A surface of β-strands and loops that mixes leucines and prolines with hydroxyls, histidines and charges sets a binder a double task: to cover the nonpolar patches without stranding the polar groups between them. This was the problem posed by a LysR substrate-binding domain-containing protein from Streptomyces. All structures and binding effects described here were computed, and none was measured in a laboratory.

Target sequence: MHGLVAGPLRIGGVASVLRTLVPDVLHRLIERHPRLEPSLRDGEAVDMIPMLQARQLDAVVTESWDHHPAHLPPGVRTTLLMHEDAQLAVPEGHPLAGREFVALDELQGELWTSCPAGSDAHEALRQLLRAHEVEAEVRYCVSDYATQLHLVAAGLAVTLVPRVVRASAPSSVRFVPCRPTVSRSVLVATGTEAETPRVRAFLAEMSRVANLPGQHP

Starting design, a 63-residue minibinder: GDEAKKQLEELYEEIEQVIENDDDPSDELKSLFGYVGQMVIHNVEVTEDEVEKLKEKFEKLQQ

Modelled complex:
Amino acid sequence: MHGLVAGPLRIGGVASVLRTLVPDVLHRLIERHPRLEPSLRDGEAVDMIPMLQARQLDAVVTESWDHHPAHLPPGVRTTLLMHEDAQLAVPEGHPLAGREFVALDELQGELWTSCPAGSDAHEALRQLLRAHEVEAEVRYCVSDYATQLHLVAAGLAVTLVPRVVRASAPSSVRFVPCRPTVSRSVLVATGTEAETPRVRAFLAEMSRVANLPGQHP
Amino acid sequence: GDEAKKQLEELYEEIEQVIENDDDPSDELKSLFGYVGQMVIHNVEVTEDEVEKLKEKFEKLQQ
Repeated sequence: MHGLVAGPLRIGGVASVLRTLVPDVLHRLIERHPRLEPSLRDGEAVDMIPMLQARQLDAVVTESWDHHPAHLPPGVRTTLLMHEDAQLAVPEGHPLAGREFVALDELQGELWTSCPAGSDAHEALRQLLRAHEVEAEVRYCVSDYATQLHLVAAGLAVTLVPRVVRASAPSSVRFVPCRPTVSRSVLVATGTEAETPRVRAFLAEMSRVANLPGQHP
Repeated sequence: GDEAKKQLEELYEEIEQVIENDDDPSDELKSLFGYVGQMVIHNVEVTEDEVEKLKEKFEKLQQ
């Protein structure tokens, strides 16, 4: 019995990855380990990393943006799963919709949707726009990228979305690459104590799914 | 180990120099730079084999 994979596995994560990669991961883990009892909650790292440190979660799927890297506290072990671009999402009738790329300073005067204030994605967006001297209003703060993309489809805002989310967007949303490229890594944070067999199995399957063709840009 | 981590940090610096000296670096090279940078920043555990694969990707992107 080289580490029985069984029992509660309490996973927190950012919605973009929970929606896209995690369902297949859990499906395969349960097939291989019928006594595993996974549970999920969504949220942002600012709320979930303290729960990890308090041992209320076993793993947190989170993110780190190249221009505004996450600051994970001591006592957290990090597994990097993938690195992906983000693109500007605009409604199909938007002046930028037909562009091969957009320079970030071209985004003056847009209304934005983003994740909640204090989240890694929100703060990375604010820093990016500030660094390129773009004055912008983040009008709608919601954690769910599907909600953000529907606001875009309705013509109410623009946003930056990671690649894993783009396939499920409404057909009336157009994606435009940014220059310079905007990118993030997807990470799994775990405690520094010895990894249990169930955490190790989860990390392995997350890494496998993140590297499948068509799952990664 | 310590050797793989040192090699990763050296790779990061090498990619940085190439990007700084290129007027129009490819998106793939910039993506690799970001990926390696995240590994360094978050002190991700790496093996020498993993670092060698990253070095090979870097070399291919410069061809």

The binder met the target mainly through its second helix. Its Asp27 hydrogen-bonded to target Thr181, and its Tyr35 lay against target Leu80 and His83. Farther along, binder Gln38 hydrogen-bonded to target Ser64 and Asp66, Ile41 rested on target Pro69, and His42 sat among target Ser64, Ala70, Thr78 and Leu187. Val44, in the following binder loop, also reached Leu80. Each round was compared with the baseline, the best design up to that point.

Round 1 made the swap Y35D, and the design was predicted to bind far more weakly. The tyrosine ring had covered target Leu80 and His83, whereas the aspartate variant could not be placed reliably on the target. A short, charged side chain probably made a poor partner for the leucine. The starting design remained the baseline.

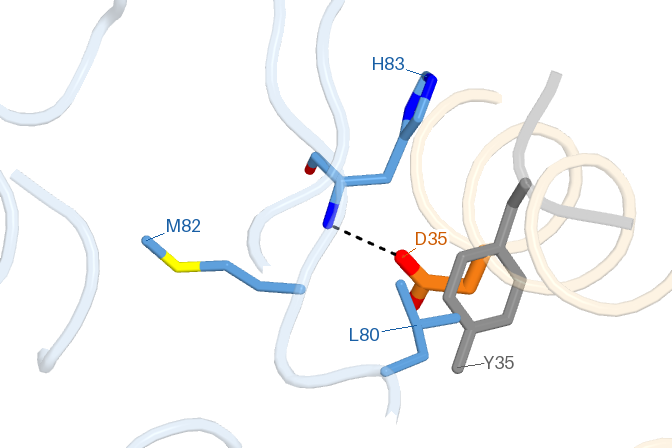
Y35D beside target Leu80, Met82 and His83, with the old side chain in gray, the new one in orange and target residues in blue. Throughout, dashed lines are the polar contacts of just the one model drawn; the text follows the consensus of the predictions, so the two can differ.

In round 2, S31Y was expected to help. The serine, on the second helix, had only grazed target His83. Tyrosine lay against both His83 and Glu84 and hydrogen-bonded to the His83 backbone, so its longer reach apparently supplied both surface contact and a polar link to the strand. Tyr31 entered the baseline.

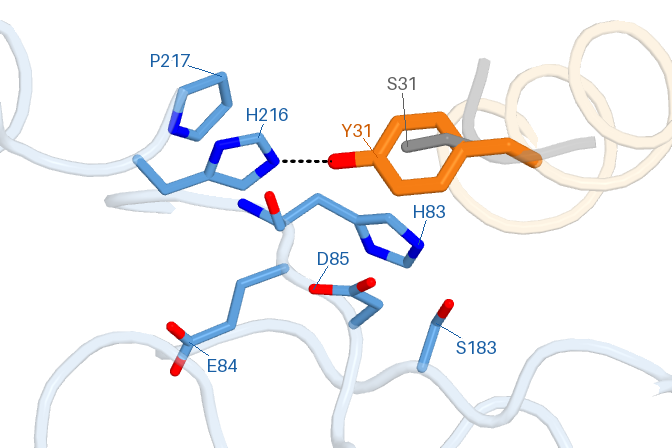
S31Y with target His83, Glu84, Asp85, Ser183, His216 and Pro217.

Round 3 combined K30E and Y35L, giving a design predicted to bind more tightly. Binder Lys30 had made no lasting contact, while glutamate brushed target Pro180 and Thr181. Leucine took over the tyrosine's contacts with target Leu80 and His83, suggesting that an aromatic ring was unnecessary there, and binder Asp27 settled against Thr181. Neither swap could be credited alone, and both were carried forward.

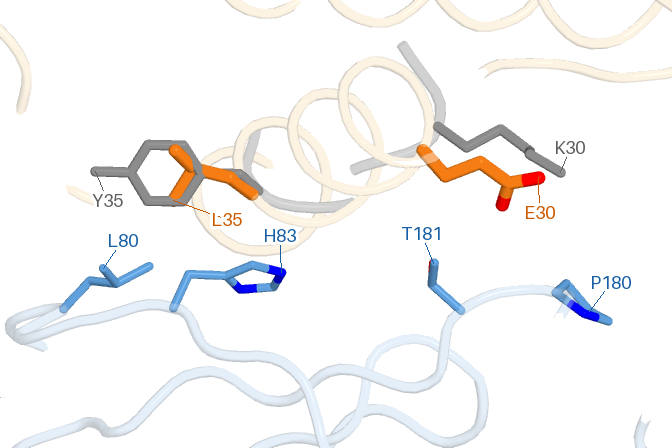
Y35L and K30E with target Leu80, His83, Pro180 and Thr181.

Y31V and L35F, paired in round 4, were expected to hurt. Valine touched target Thr181 but gave up the tyrosine's contact and backbone hydrogen bond with His83. Phenylalanine still met target Leu80 and His83, and binder Asp27 shifted its packing from Thr181 to Arg179. Losing the tyrosine was a plausible cause, though the phenylalanine may have contributed. Neither swap was kept.

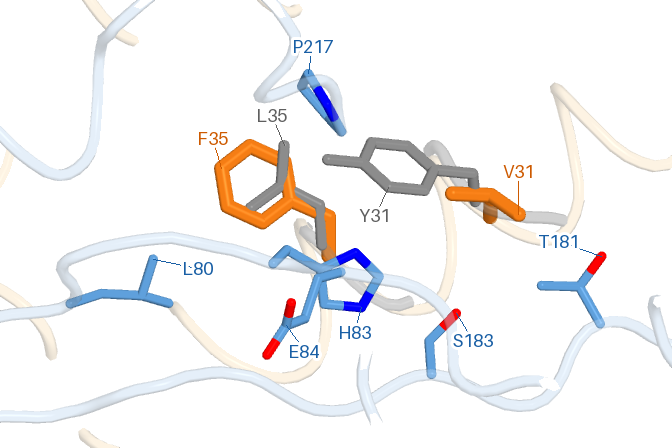
Y31V and L35F with target Leu80, His83, Glu84, Thr181, Ser183 and Pro217.

With D27P in round 5, predicted binding was essentially unchanged. In the baseline, the aspartate formed a salt bridge with target Arg179 and leaned on Thr181. Proline, which often suits the start of a helix, simply rested against Arg179. Meanwhile binder Glu30 closed on Thr181, and the backbone of binder His42 hydrogen-bonded to target Thr78, perhaps offsetting the lost charge pair. The baseline stood.

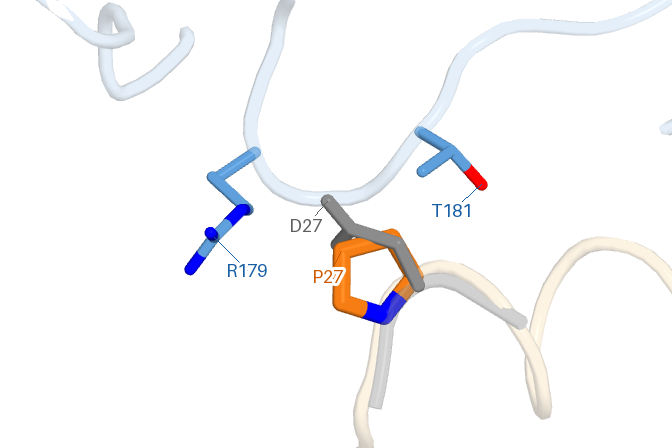
D27P with target Arg179 and Thr181.

Round 6 brought together D27P, I41H and K60E, again with no real change in predicted binding. Histidine kept the isoleucine's contact with target Pro69 and added a hydrogen bond to the Ala70 backbone. Pro27 only skimmed target Arg179 and Thr181, while binder Asp24 took up the salt bridge to Arg179 and Glu30 met Thr181. Binder His42 traded its packing against target Thr78 for a backbone hydrogen bond. Position 60, on the third helix, made no lasting contact as either residue. Gains and losses may have cancelled, and nothing was adopted.

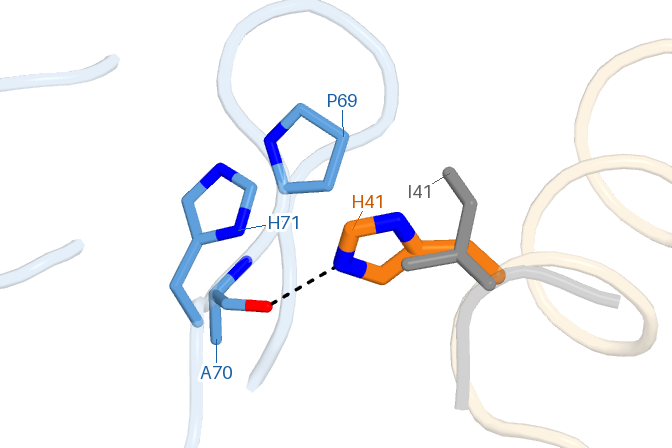
I41H with target Pro69, Ala70 and His71.

For round 7, the swaps E30L and I41M were expected to hurt badly. Binder Glu30 had lightly touched target Pro180 and Thr181, and Ile41 had rested on Pro69. The variant had no dependable bound arrangement, so there were no new contacts to explain the drop or assign it to either swap. Both were dropped.

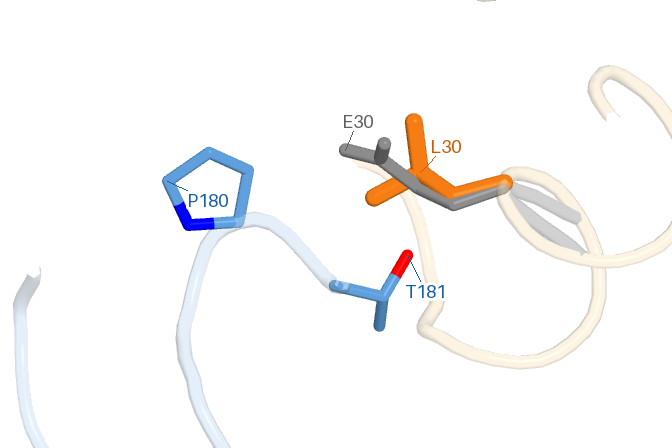
E30L near target Pro180 and Thr181, with the variant laid onto the earlier design's pose.

K5M, in round 8, left predicted binding about where it was. This position on the binder's first helix made no sustained contact with the target as lysine or methionine, which fitted the lack of effect. The baseline kept its lysine.

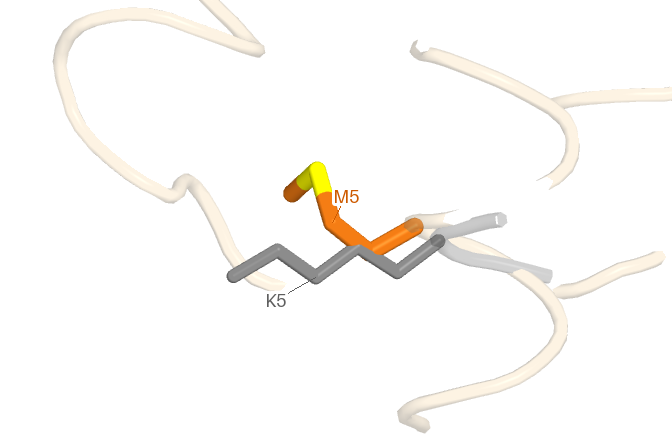
K5M, with no target residue close enough to be drawn.

The round 9 variant, carrying D27E, L35V and Q38R, was predicted to bind much more weakly. Its position on the target was uncertain. The swaps had altered the binder's salt bridge to target Arg179, its cover over Leu80 and His83, and the glutamine that touched Ser185 and hydrogen-bonded to Asp66 and to the side chain and backbone of Ser64. A bulkier arginine might not have fitted that network, but any of the swaps could have been responsible, and all were discarded.

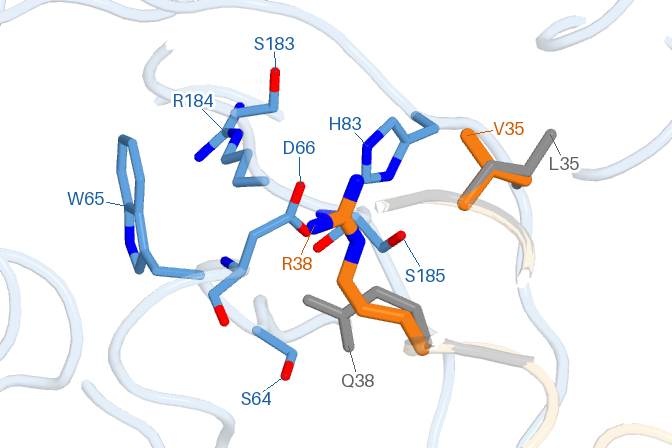
Q38R and L35V with target Ser64, Trp65, Asp66, His83, Ser183, Arg184 and Ser185, the variant laid onto the earlier design's pose.

Round 10 reversed a charge with E30R and was expected neither to help nor to hurt appreciably. Arginine grazed target Pro180 and Thr181 just as glutamate had, although binder Asp27 lost its contact with Thr181. The sign of the charge seemed to matter little at this edge of the site. Glu30 stayed.

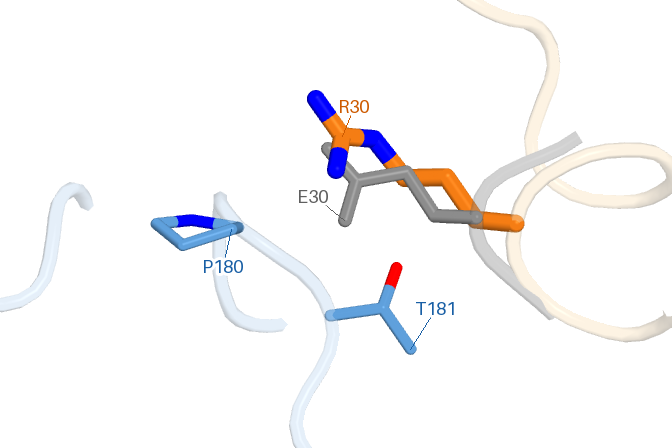
E30R with target Pro180 and Thr181.

H42S followed in round 11, and predicted binding became far weaker. The histidine had hydrogen-bonded to target Ser64 while fitting against that residue, Ala70, Thr78 and Leu187. With serine, no convincing complex emerged. Serine could in principle still form a hydrogen bond, but it was probably too small to fill the space the ring had occupied. His42 was retained.

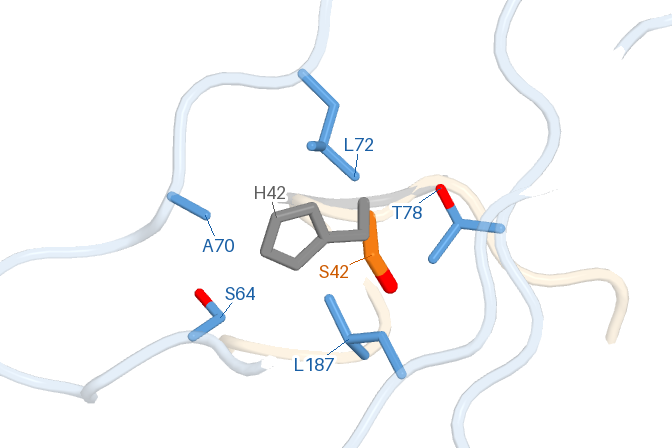
H42S with target Ser64, Ala70, Leu72, Thr78 and Leu187, the variant laid onto the earlier design's pose.

In round 12, D27I, E30S and L35M together were expected to hurt severely. They removed the binder's two acids near target Arg179, Pro180 and Thr181 and put a more flexible side chain in place of the leucine facing Leu80 and His83. No reliable placement was found, leaving the cause open, although round 5 had suggested that the Arg179 salt bridge alone was dispensable. The baseline was unchanged.

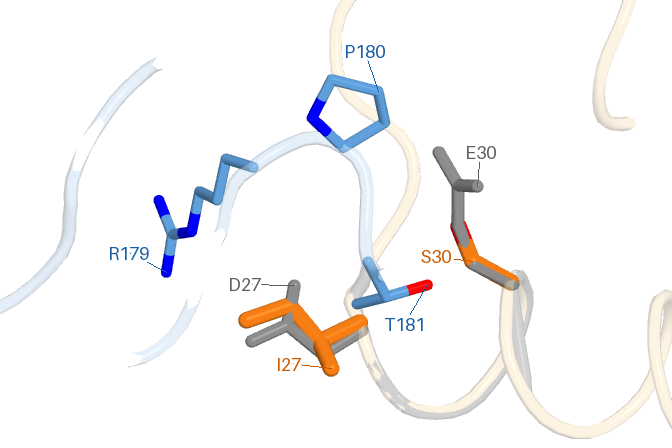
D27I and E30S with target Arg179, Pro180 and Thr181, the variant laid onto the earlier design's pose.

Round 13 introduced D2E, I15V and L35E, and the result was predicted to bind far more weakly. It too lacked a trustworthy bound structure. Binder Asp2 and Ile15, on the first helix, had not held any target contact, whereas Leu35 had covered target Leu80 and His83. An acid at position 35 was the likeliest culprit, echoing round 1, though an effect of I15V on the binder's fold could not be excluded. None was kept.

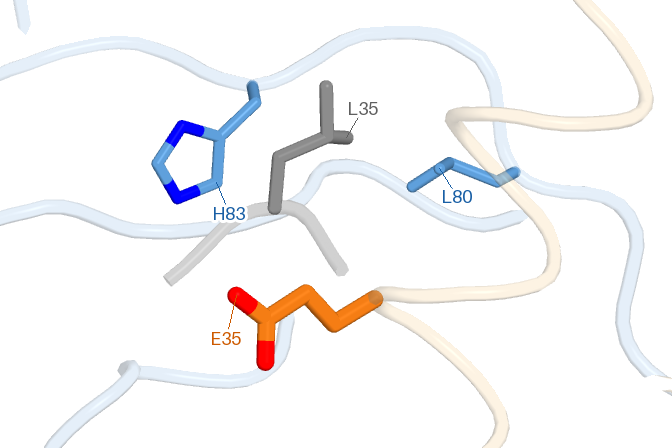
L35E with target Leu80 and His83.

The pairing of I41L and V44A in round 14 was expected to hurt greatly. Leucine still rested on target Pro69, but alanine scarcely reached Leu80, which the valine had covered. Binder Leu35 also came away from Leu80, Asp27 left target Thr181, and His42 exchanged its packing against Thr78 for a backbone hydrogen bond. Uncovering Leu80 offered a reasonable explanation, although V44A was not tested alone. Both swaps were set aside.

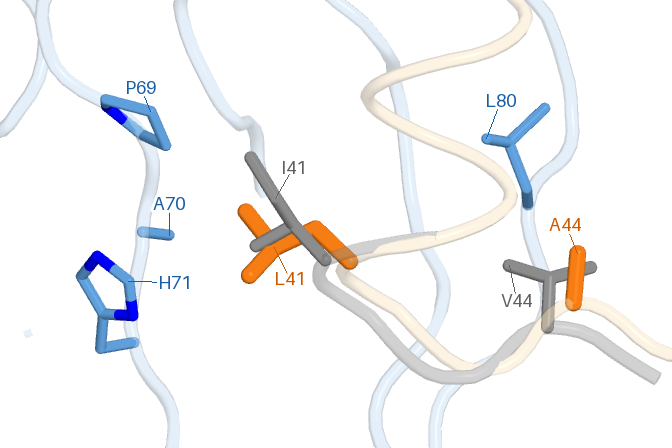
I41L and V44A with target Pro69, Ala70, His71 and Leu80.

Round 15 combined D24N, D27P and I41H, and this design was predicted to bind more tightly. Pro27 lay against target Arg179 in place of the salt bridge, and binder Glu30 moved onto Thr181. His41 kept the contact with target Pro69 and hydrogen-bonded to the Ala70 backbone, which isoleucine's side chain could not do. Loop position 24 made no lasting contact before or after. Round 6 had included D27P and I41H without a gain, so the difference lay in adding D24N or omitting K60E, and the contacts did not clearly explain it. All three swaps joined the baseline.

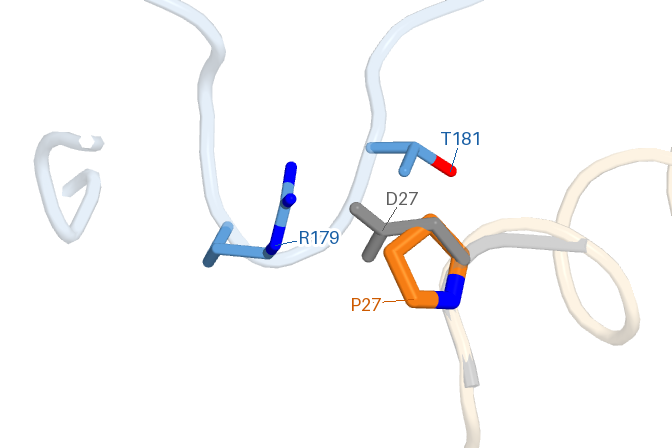
D27P with target Arg179 and Thr181.

That design was the best overall, with a confidently modelled interface, and it was predicted to bind far more tightly than the start. It carried D24N, D27P, K30E, S31Y, Y35L and I41H.

Final sequence: GDEAKKQLEELYEEIEQVIENDDNPSPELEYLFGLVGQMVHHNVEVTEDEVEKLKEKFEKLQQ

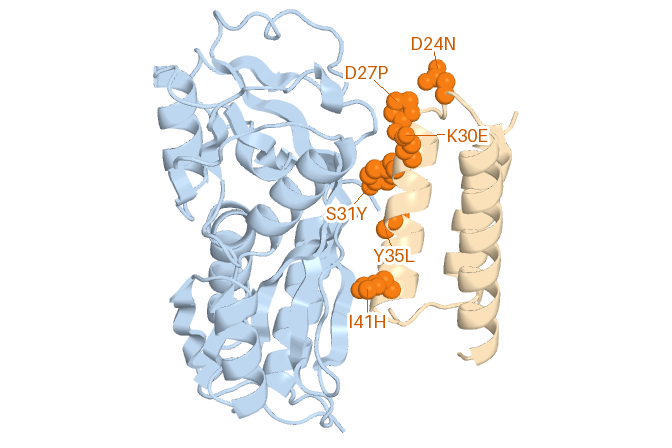
The whole final complex, with the target in pale blue, the binder in pale orange and side chains that differ from the start as orange spheres.

The predictions favored a binder whose second helix combined nonpolar cover with well-placed hydrogen bonds. The clearest single-swap evidence supported a histidine at binder position 42, filling the space by target Ser64, Ala70, Thr78 and Leu187, and a tyrosine at 31, reaching the side chain and backbone of target His83. Target Leu80 was best served by hydrophobic partners, here Leu35 and Val44. Binder Gln38 linked target Ser64 and Asp66, and His41 spanned Pro69 and the Ala70 backbone, though neither was tested in isolation.

The edges were more tolerant. Binder position 27 accepted aspartate or proline beside target Arg179, and position 30 accepted either charge, although in the final model Glu30 hydrogen-bonded to Thr181. The unaltered binder Glu45 also formed a salt bridge with target Arg77 in that model. The predictions argued most directly against an acid at 35 or a small side chain at 42 and, less firmly because other swaps came with them, against shrinking 31 or 44 or putting arginine at 38.